# A nanobody against a RelE/ParE family toxin

The target, a bacterial type II toxin-antitoxin system toxin of the RelE/ParE family: MKILYSRHFIADLDGIADYIRLDNPPRAISFVEELRMVCREIIAVHPRIGRRRPELGADRRSFQTHGRVIYYNYDPKTEVLHFERILGRQNPTLE

The starting nanobody: EVQLVESGGGLVQAGGSLRLSCVASGITISDHAMAWYRQPPGNERDWVATIAVEDTFYADSVKGRFTVSRDNAKNTLYLQMNSLEPEDTATYYCWDYDYAIWGQGTLVTVSS

Predicted structure:
Amino acid sequence: MKILYSRHFIADLDGIADYIRLDNPPRAISFVEELRMVCREIIAVHPRIGRRRPELGADRRSFQTHGRVIYYNYDPKTEVLHFERILGRQNPTLE
Amino acid sequence: EVQLVESGGGLVQAGGSLRLSCVASGITISDHAMAWYRQPPGNERDWVATIAVEDTFYADSVKGRFTVSRDNAKNTLYLQMNSLEPEDTATYYCWDYDYAIWGQGTLVTVSS
């Protein structure tokens, strides 16, 4: 399996780290590492774990974790996994 | 507060069946992935099964014997365990991938 990270995904992670760093610098590092572990150890192991999002692209999926949504593409024919964005969820803890 | 509470464990003879439950409170589980893990005595926690929104996945050791499911109306995750073996003896935990929380565990003991 080939795993790719878009420039936007990397920038999204940097933005998450920057936000957390304002109040808790050690947590900024650990939180981003937890998100990278989700990519490598959960999504890459089971690429179909995310909900299909055909309105966003034919192979697009989304996966909710850590109060955020990871958007990625997975092509089962080529086995290419491409992480595109990680964005905040509107209502992560409400009913 | 957010909680996951497992139940349904107990003592069962080899070849028997059990159904575990994991009741969630303070969160809604219907829109994200959930999993079962188990910790055999003296060992690390091992992945057992995952239920995603559109798919399910199983460890090779339980495939064909265990079934993960959920009842969204009851906000409850289930693990149906059939053809139990002594090697299935463990404390079973549910896990929520979104909130990154564990339940307290329920003990399953399979006697030969």

The site on the toxin comprised helical Ile42, a loop from His46 to Arg52, and a strand from Ser62 to Thr65 leading into His66 and Gly67. Initially the nanobody's CDR2 lay against the loop, while CDR1 and CDR3 met the strand. Numbering is sequential along each chain, with no antibody scheme applied.

All structures and effects were computed, and none was measured by experiment. Each round was built on and compared with the best design so far, called the template.

## CDR2 and the toxin's loop

Binding with serine in place of Ala52 and tyrosine in place of Val53, both in CDR2, was predicted to improve. Ser52 kept alanine's contact with the toxin's Ile49. Valine had only grazed the toxin's Ile49 and Arg51, whereas tyrosine lay against Gly50 and Arg51 and hydrogen-bonded to the Gln64 backbone. That reach from loop to strand may have helped, although the replacements were not tested separately. This became the template.

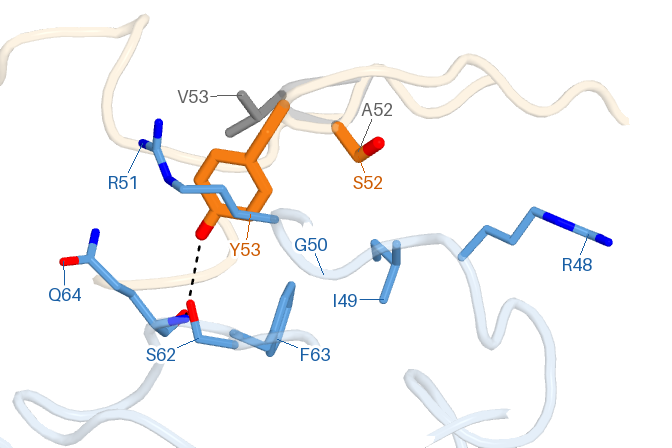
Serine in place of Ala52 and tyrosine in place of Val53 near the toxin's Ile49, Gly50, Arg51 and Gln64, with old side chains gray, new ones orange and target residues blue. Only one of the repeated predictions is pictured each time, with dashes for its possible hydrogen bonds; only those that persist from model to model count as bonds in the text.

The predicted effect of valine in place of Ser52 and tryptophan in place of Phe57 was much weaker binding. No reliable complex emerged. Both original residues had touched the toxin's Ile49, and Phe57 also met His46 and Arg48, so enlarging them together may have crowded the loop.

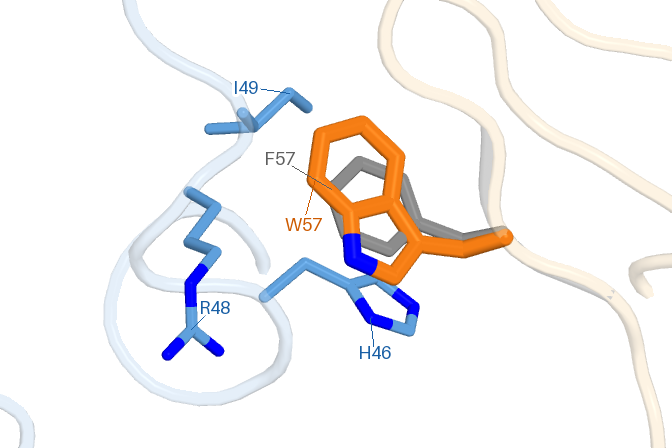
Tryptophan in place of Phe57, laid onto the template's pose beside the toxin's His46, Arg48 and Ile49.

Putting leucine in place of Ser52 and glutamine in place of Glu54 sharply decreased the binder's predicted affinity. Its position became uncertain. Leucine added bulk beside the toxin's Ile49, and neutral glutamine could not reproduce glutamate's salt bridge to the toxin's Arg52. Either could have been responsible.

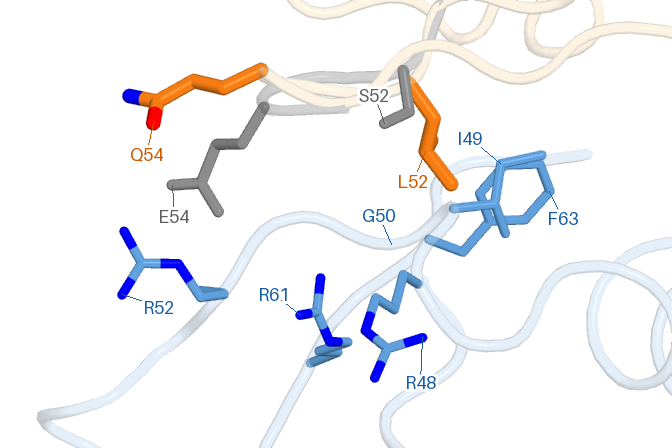
Leucine in place of Ser52 and glutamine in place of Glu54, overlaid on the template's pose near the toxin's Ile49 and Arg52.

Binding with leucine in place of Ser52 and lysine in place of Tyr53 was predicted to worsen greatly. Again the binding mode was unresolved. Besides enlarging position 52, this traded the ring lying on the toxin's Gly50 and Arg51 for a positive charge, plausibly unwelcome beside an arginine-rich loop.

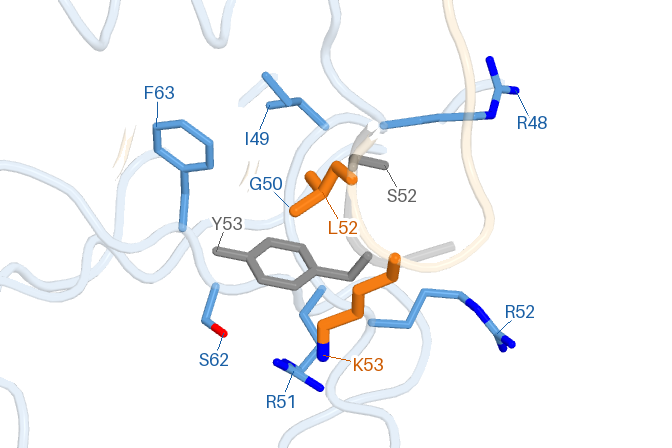
Leucine in place of Ser52 and lysine in place of Tyr53, superposed on the template's pose by the toxin's Ile49, Gly50 and Arg51.

## Contacts across the loop and strand

The computed effect of tyrosine in place of Phe57 and glutamate in place of CDR3's Asp98 was weaker binding. Tyr57 still touched the toxin's His46 and Ile49 but exchanged packing on Arg48 for a hydrogen bond to its backbone. Glu98 kept the salt bridge to the toxin's Arg89 and bonded backbone to backbone with Gly67, but lost aspartate's contacts with Gln64, Thr65 and His66. Neighboring binder residues picked up His66, while Thr50 and Tyr97 left the toxin's Ile49, suggesting a less snug fit overall.

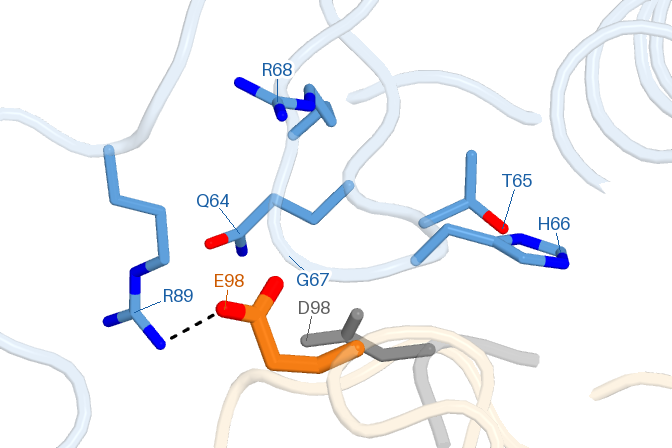
Glutamate in place of Asp98, with the toxin's Gln64 to Gly67 and Arg89.

Introducing threonine in place of CDR1's Asp31 and phenylalanine in place of Asp98 greatly decreased the modelled affinity. No trustworthy arrangement was found. Asp31 had bonded to the toxin's Gln64 through its backbone, which threonine could also do in principle. A bulky ring where Asp98 had fitted against the toxin's Gln64 to Gly67 was the more obvious suspect, though unproven.

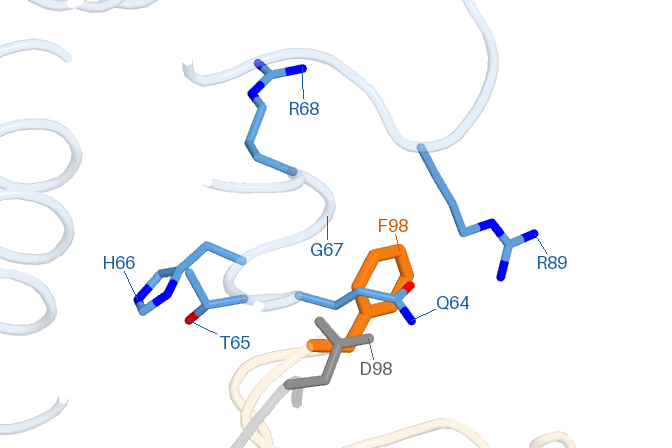
Phenylalanine in place of Asp98, near the toxin's Gln64 to Gly67 and Arg89.

Binding with isoleucine in place of Ser52 and leucine in place of Tyr53 was expected to worsen severely. The nanobody could not be placed convincingly, and leucine lacked the hydroxyl to bond with the toxin's Gln64. Every branched hydrophobic residue tried at position 52 had now fared badly, always alongside another replacement, suggesting little room against the toxin's Ile49.

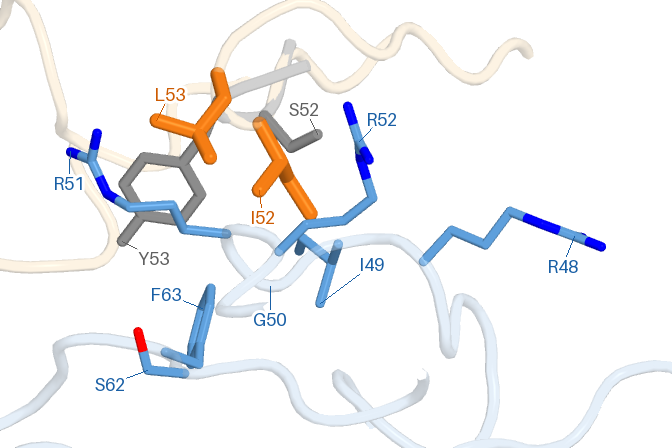
Isoleucine in place of Ser52 and leucine in place of Tyr53, set on the template's pose near the toxin's Ile49, Gly50 and Arg51.

The predicted effect of alanine in place of Phe57 and threonine in place of Asp98 was that binding got weaker. Ala57 reached only the toxin's His46, giving up Arg48 and Ile49. Thr98 bonded through its backbone to the toxin's His66 and Gly67 but could not form the Arg89 salt bridge. New contacts elsewhere, including a bond from the binder's Ser52 to the Ile49 backbone, apparently did not compensate.

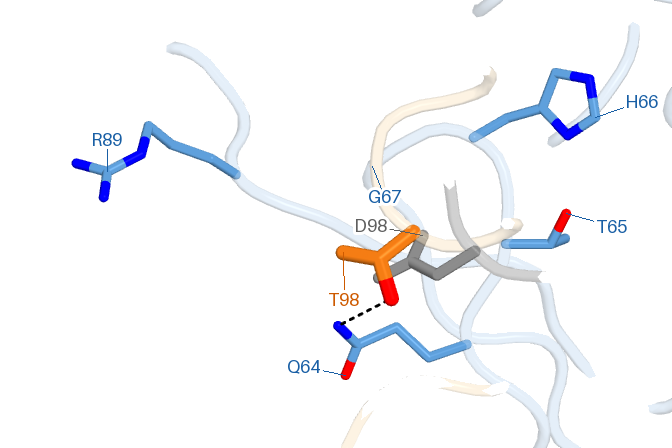
Threonine in place of Asp98, alongside the toxin's Gln64, His66, Gly67 and Arg89.

Within the binder, phenylalanine in place of Tyr97 and alanine in place of Asp98 greatly increased the predicted affinity. Phe97 left the toxin's Ile49 but kept the packing on Ile42 and Phe63 and the backbone bond to Thr65, and added a main-chain bond with His66. Ala98 paired with the toxin's His66 and Gly67 backbone, and the Arg89 salt bridge proved dispensable. The binder's Tyr53 also gained contact with Ile49, and Ala100 with His66. Shedding polar groups may have let CDR3 settle along the strand, though neither replacement could be credited alone. Both entered the template.

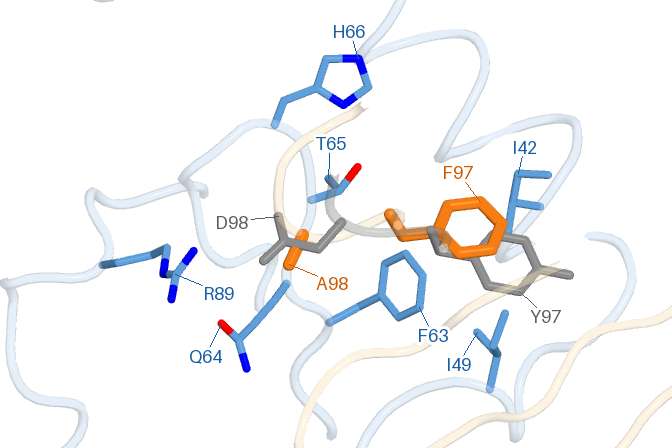
Phenylalanine in place of Tyr97 and alanine in place of Asp98, with the toxin's Ile42, Phe63, Thr65 and His66.

Binding with arginine in place of CDR1's Ala33 and leucine in place of Tyr53 was predicted to worsen drastically. No dependable complex was obtained. Ala33 had sat against the toxin's Phe63, probably a poor spot for a long, charged side chain, and leucine again removed tyrosine's ring and hydroxyl.

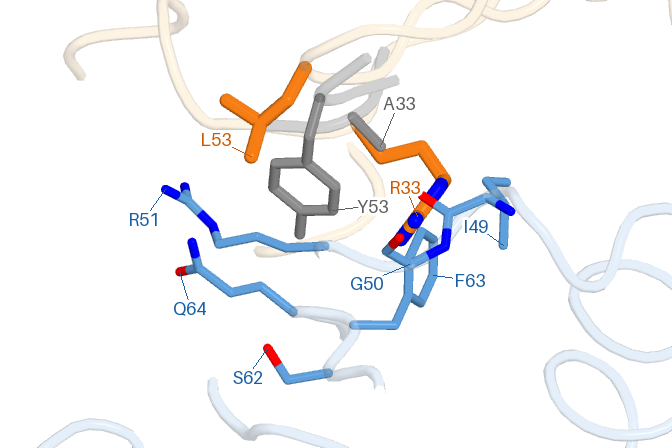
Arginine in place of Ala33 and leucine in place of Tyr53, laid over the template's pose near the toxin's Arg51, Phe63 and Gln64.

The expected effect of proline in place of Tyr53 and valine in place of Ala100 was binding neither appreciably stronger nor weaker. Pro53 retained only the toxin's Arg51, while Val100 touched His66 as alanine had. CDR3 lost some backbone bonding, but the binder's Asp31 and His32 engaged the toxin's Gln64, perhaps offsetting the losses. Tyrosine was therefore not indispensable, though the template stayed unchanged.

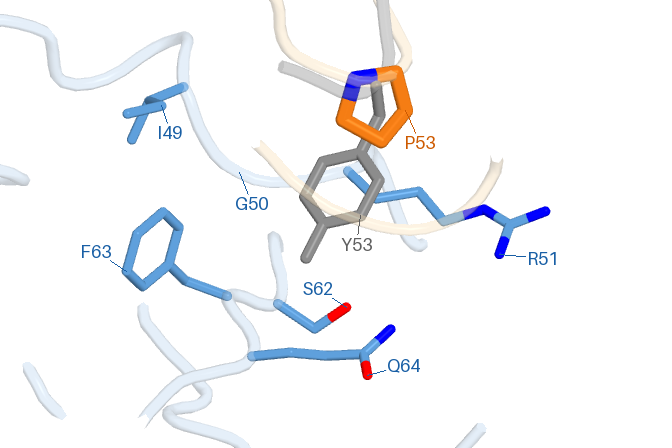
Proline in place of Tyr53, beside the toxin's Ile49, Gly50, Arg51 and Gln64.

## CDR3 and the surrounding contacts

Placing tyrosine in place of Phe97 and aspartate in place of Ala100 sharply decreased the computed affinity. Tyr97 still met the toxin's Ile42 and Phe63 but lost the main-chain bond with His66. Asp100 made no stable contact where alanine had touched His66, and the binder's Tyr53 lost its bond to Gln64. The added polarity may have loosened CDR3.

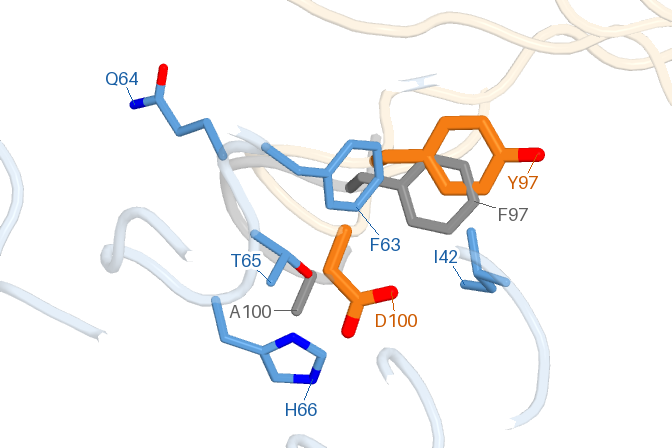
Tyrosine in place of Phe97 and aspartate in place of Ala100, with the toxin's Ile42, Phe63 and His66.

Binding with threonine in place of CDR1's Ile27 and aspartate in place of CDR3's Tyr99 was predicted to improve. Tyr99 had only brushed the toxin's Arg89, and neither Ile27 nor the new residues made lasting contact with the target, so the contacts did not explain the gain. Both replacements were carried into the template.

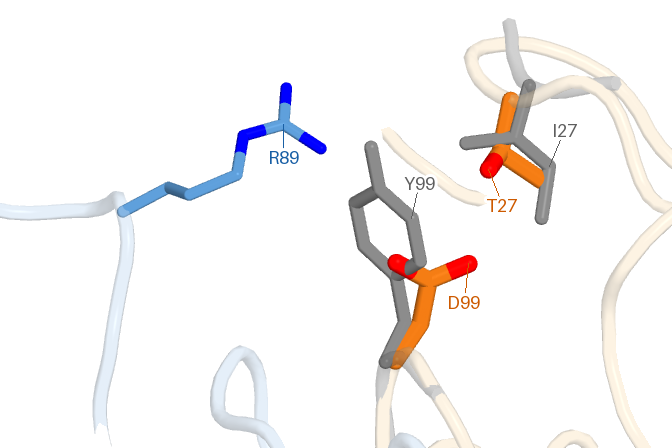
Threonine in place of Ile27 and aspartate in place of Tyr99, with the toxin's Arg89.

The modelled effect of serine in place of Tyr53 and glutamate in place of Ala98 was far weaker binding. The complex was too uncertain to read. Serine offered little surface to the toxin's Gly50 and Arg51, and glutamate put length and charge where alanine had nestled against Gln64. Either might have disturbed the fit.

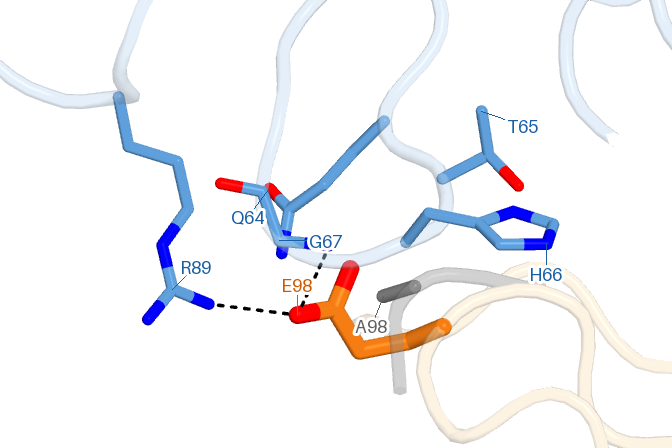
Glutamate in place of Ala98, near the toxin's Gln64, His66, Gly67 and Arg89.

Within the binder, asparagine in place of CDR2's Asp55 and serine in place of Phe97 greatly decreased the expected affinity. A salt bridge to the toxin's Arg48 became a hydrogen bond to its backbone. Ser97 still touched the toxin's Phe63 and bonded to the Gln64 backbone, but lost Ile42 and the bond with His66. The binder's Trp95 gained contact with Ile42, apparently too little to make up for the missing ring and charge.

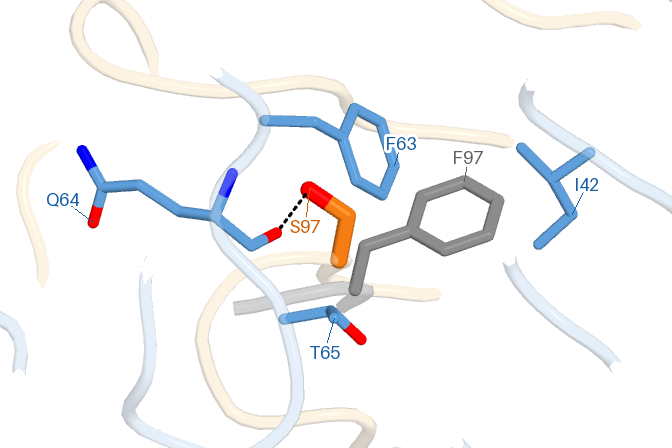
Serine in place of Phe97, with the toxin's Ile42, Phe63, Gln64 and Thr65.

Binding with leucine in place of Asp31 and phenylalanine in place of CDR2's Thr50 was modelled to worsen. Position 31 stayed marginal, skimming the toxin's Arg51 but no longer Gln64. Phe50 extended threonine's contact with the toxin's Ile49 to Ile42 and His46. Despite this broader packing the design lost ground, for reasons the contacts left unclear.

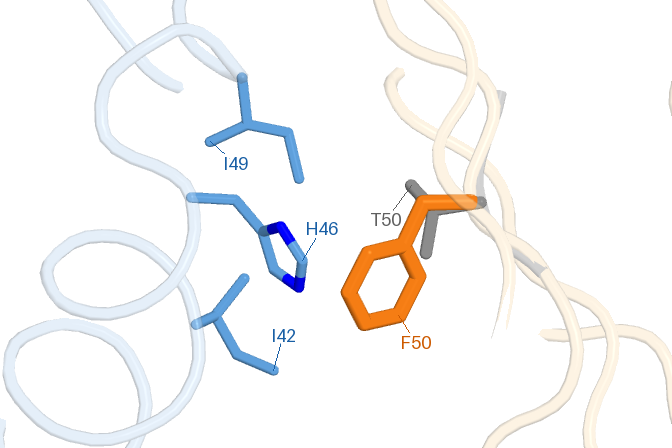
Phenylalanine in place of Thr50, beside the toxin's Ile42, His46 and Ile49.

The predicted effect of phenylalanine in place of Tyr53 and threonine in place of Phe97 was much weaker binding. No credible pose resulted. Phe53 lacked the hydroxyl for the toxin's Gln64, although the proline variant had managed without one. The likelier cause was removing the ring from the toxin's Ile42 and Phe63, consistent with the serine variant at position 97.

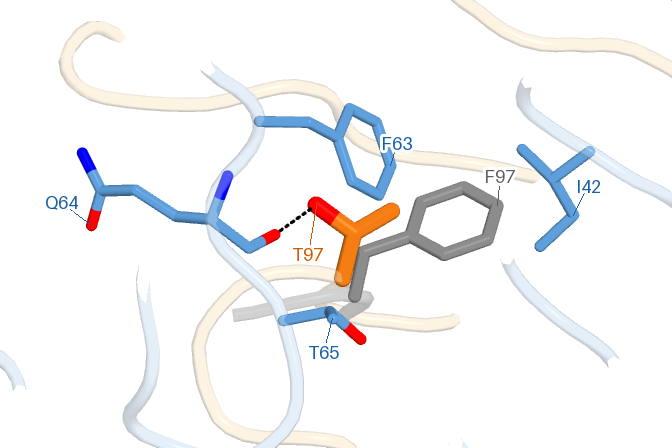
Threonine in place of Phe97, near the toxin's Ile42, Phe63, Gln64 and Thr65.

## The complex and what the toxin wants

The best design came from round 13 and carried Thr27, Ser52, Tyr53, Phe97, Ala98 and Asp99. It had a confidently modelled interface and was predicted to bind far better than the starting nanobody.

Its sequence: EVQLVESGGGLVQAGGSLRLSCVASGTTISDHAMAWYRQPPGNERDWVATISYEDTFYADSVKGRFTVSRDNAKNTLYLQMNSLEPEDTATYYCWDFADAIWGQGTLVTVSS

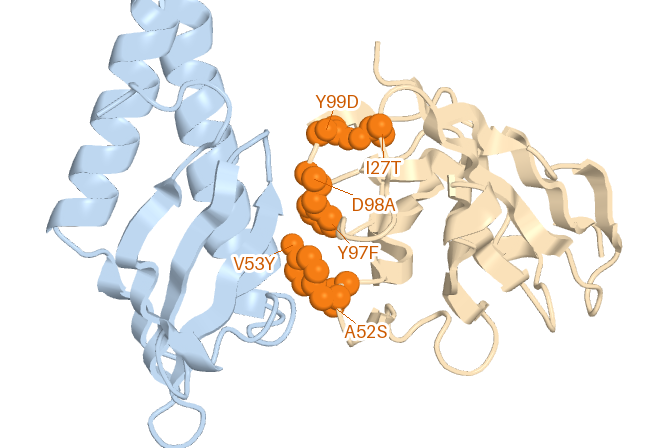
The whole final complex, with the toxin pale blue, the nanobody pale orange and side chains that differ from the start as orange spheres.

Along the strand, the predictions favored an aromatic ring at binder position 97, preferably phenylalanine, against the toxin's Ile42 and Phe63. Alanine suited position 98, with the CDR3 backbone bonding to the toxin's Thr65, His66 and Gly67. Small nonpolar residues suited binder positions 33 and 100, against Phe63 and His66 respectively.

At the loop, they favored the binder's compact Thr50 and Ser52 against Ile49, Tyr53 across Gly50 and Arg51, Asp55 paired with Arg48, and Phe57 over His46, Arg48 and Ile49. Framework Trp47 also covered the toxin's His46.

The predictions argued against bulk at binder positions 50 and 52, large side chains at 98, loss of the ring at 57 or 97, positive charge at 33 or 53, and aspartate at 100. Because replacements always came in pairs, these preferences remained inferences about individual positions.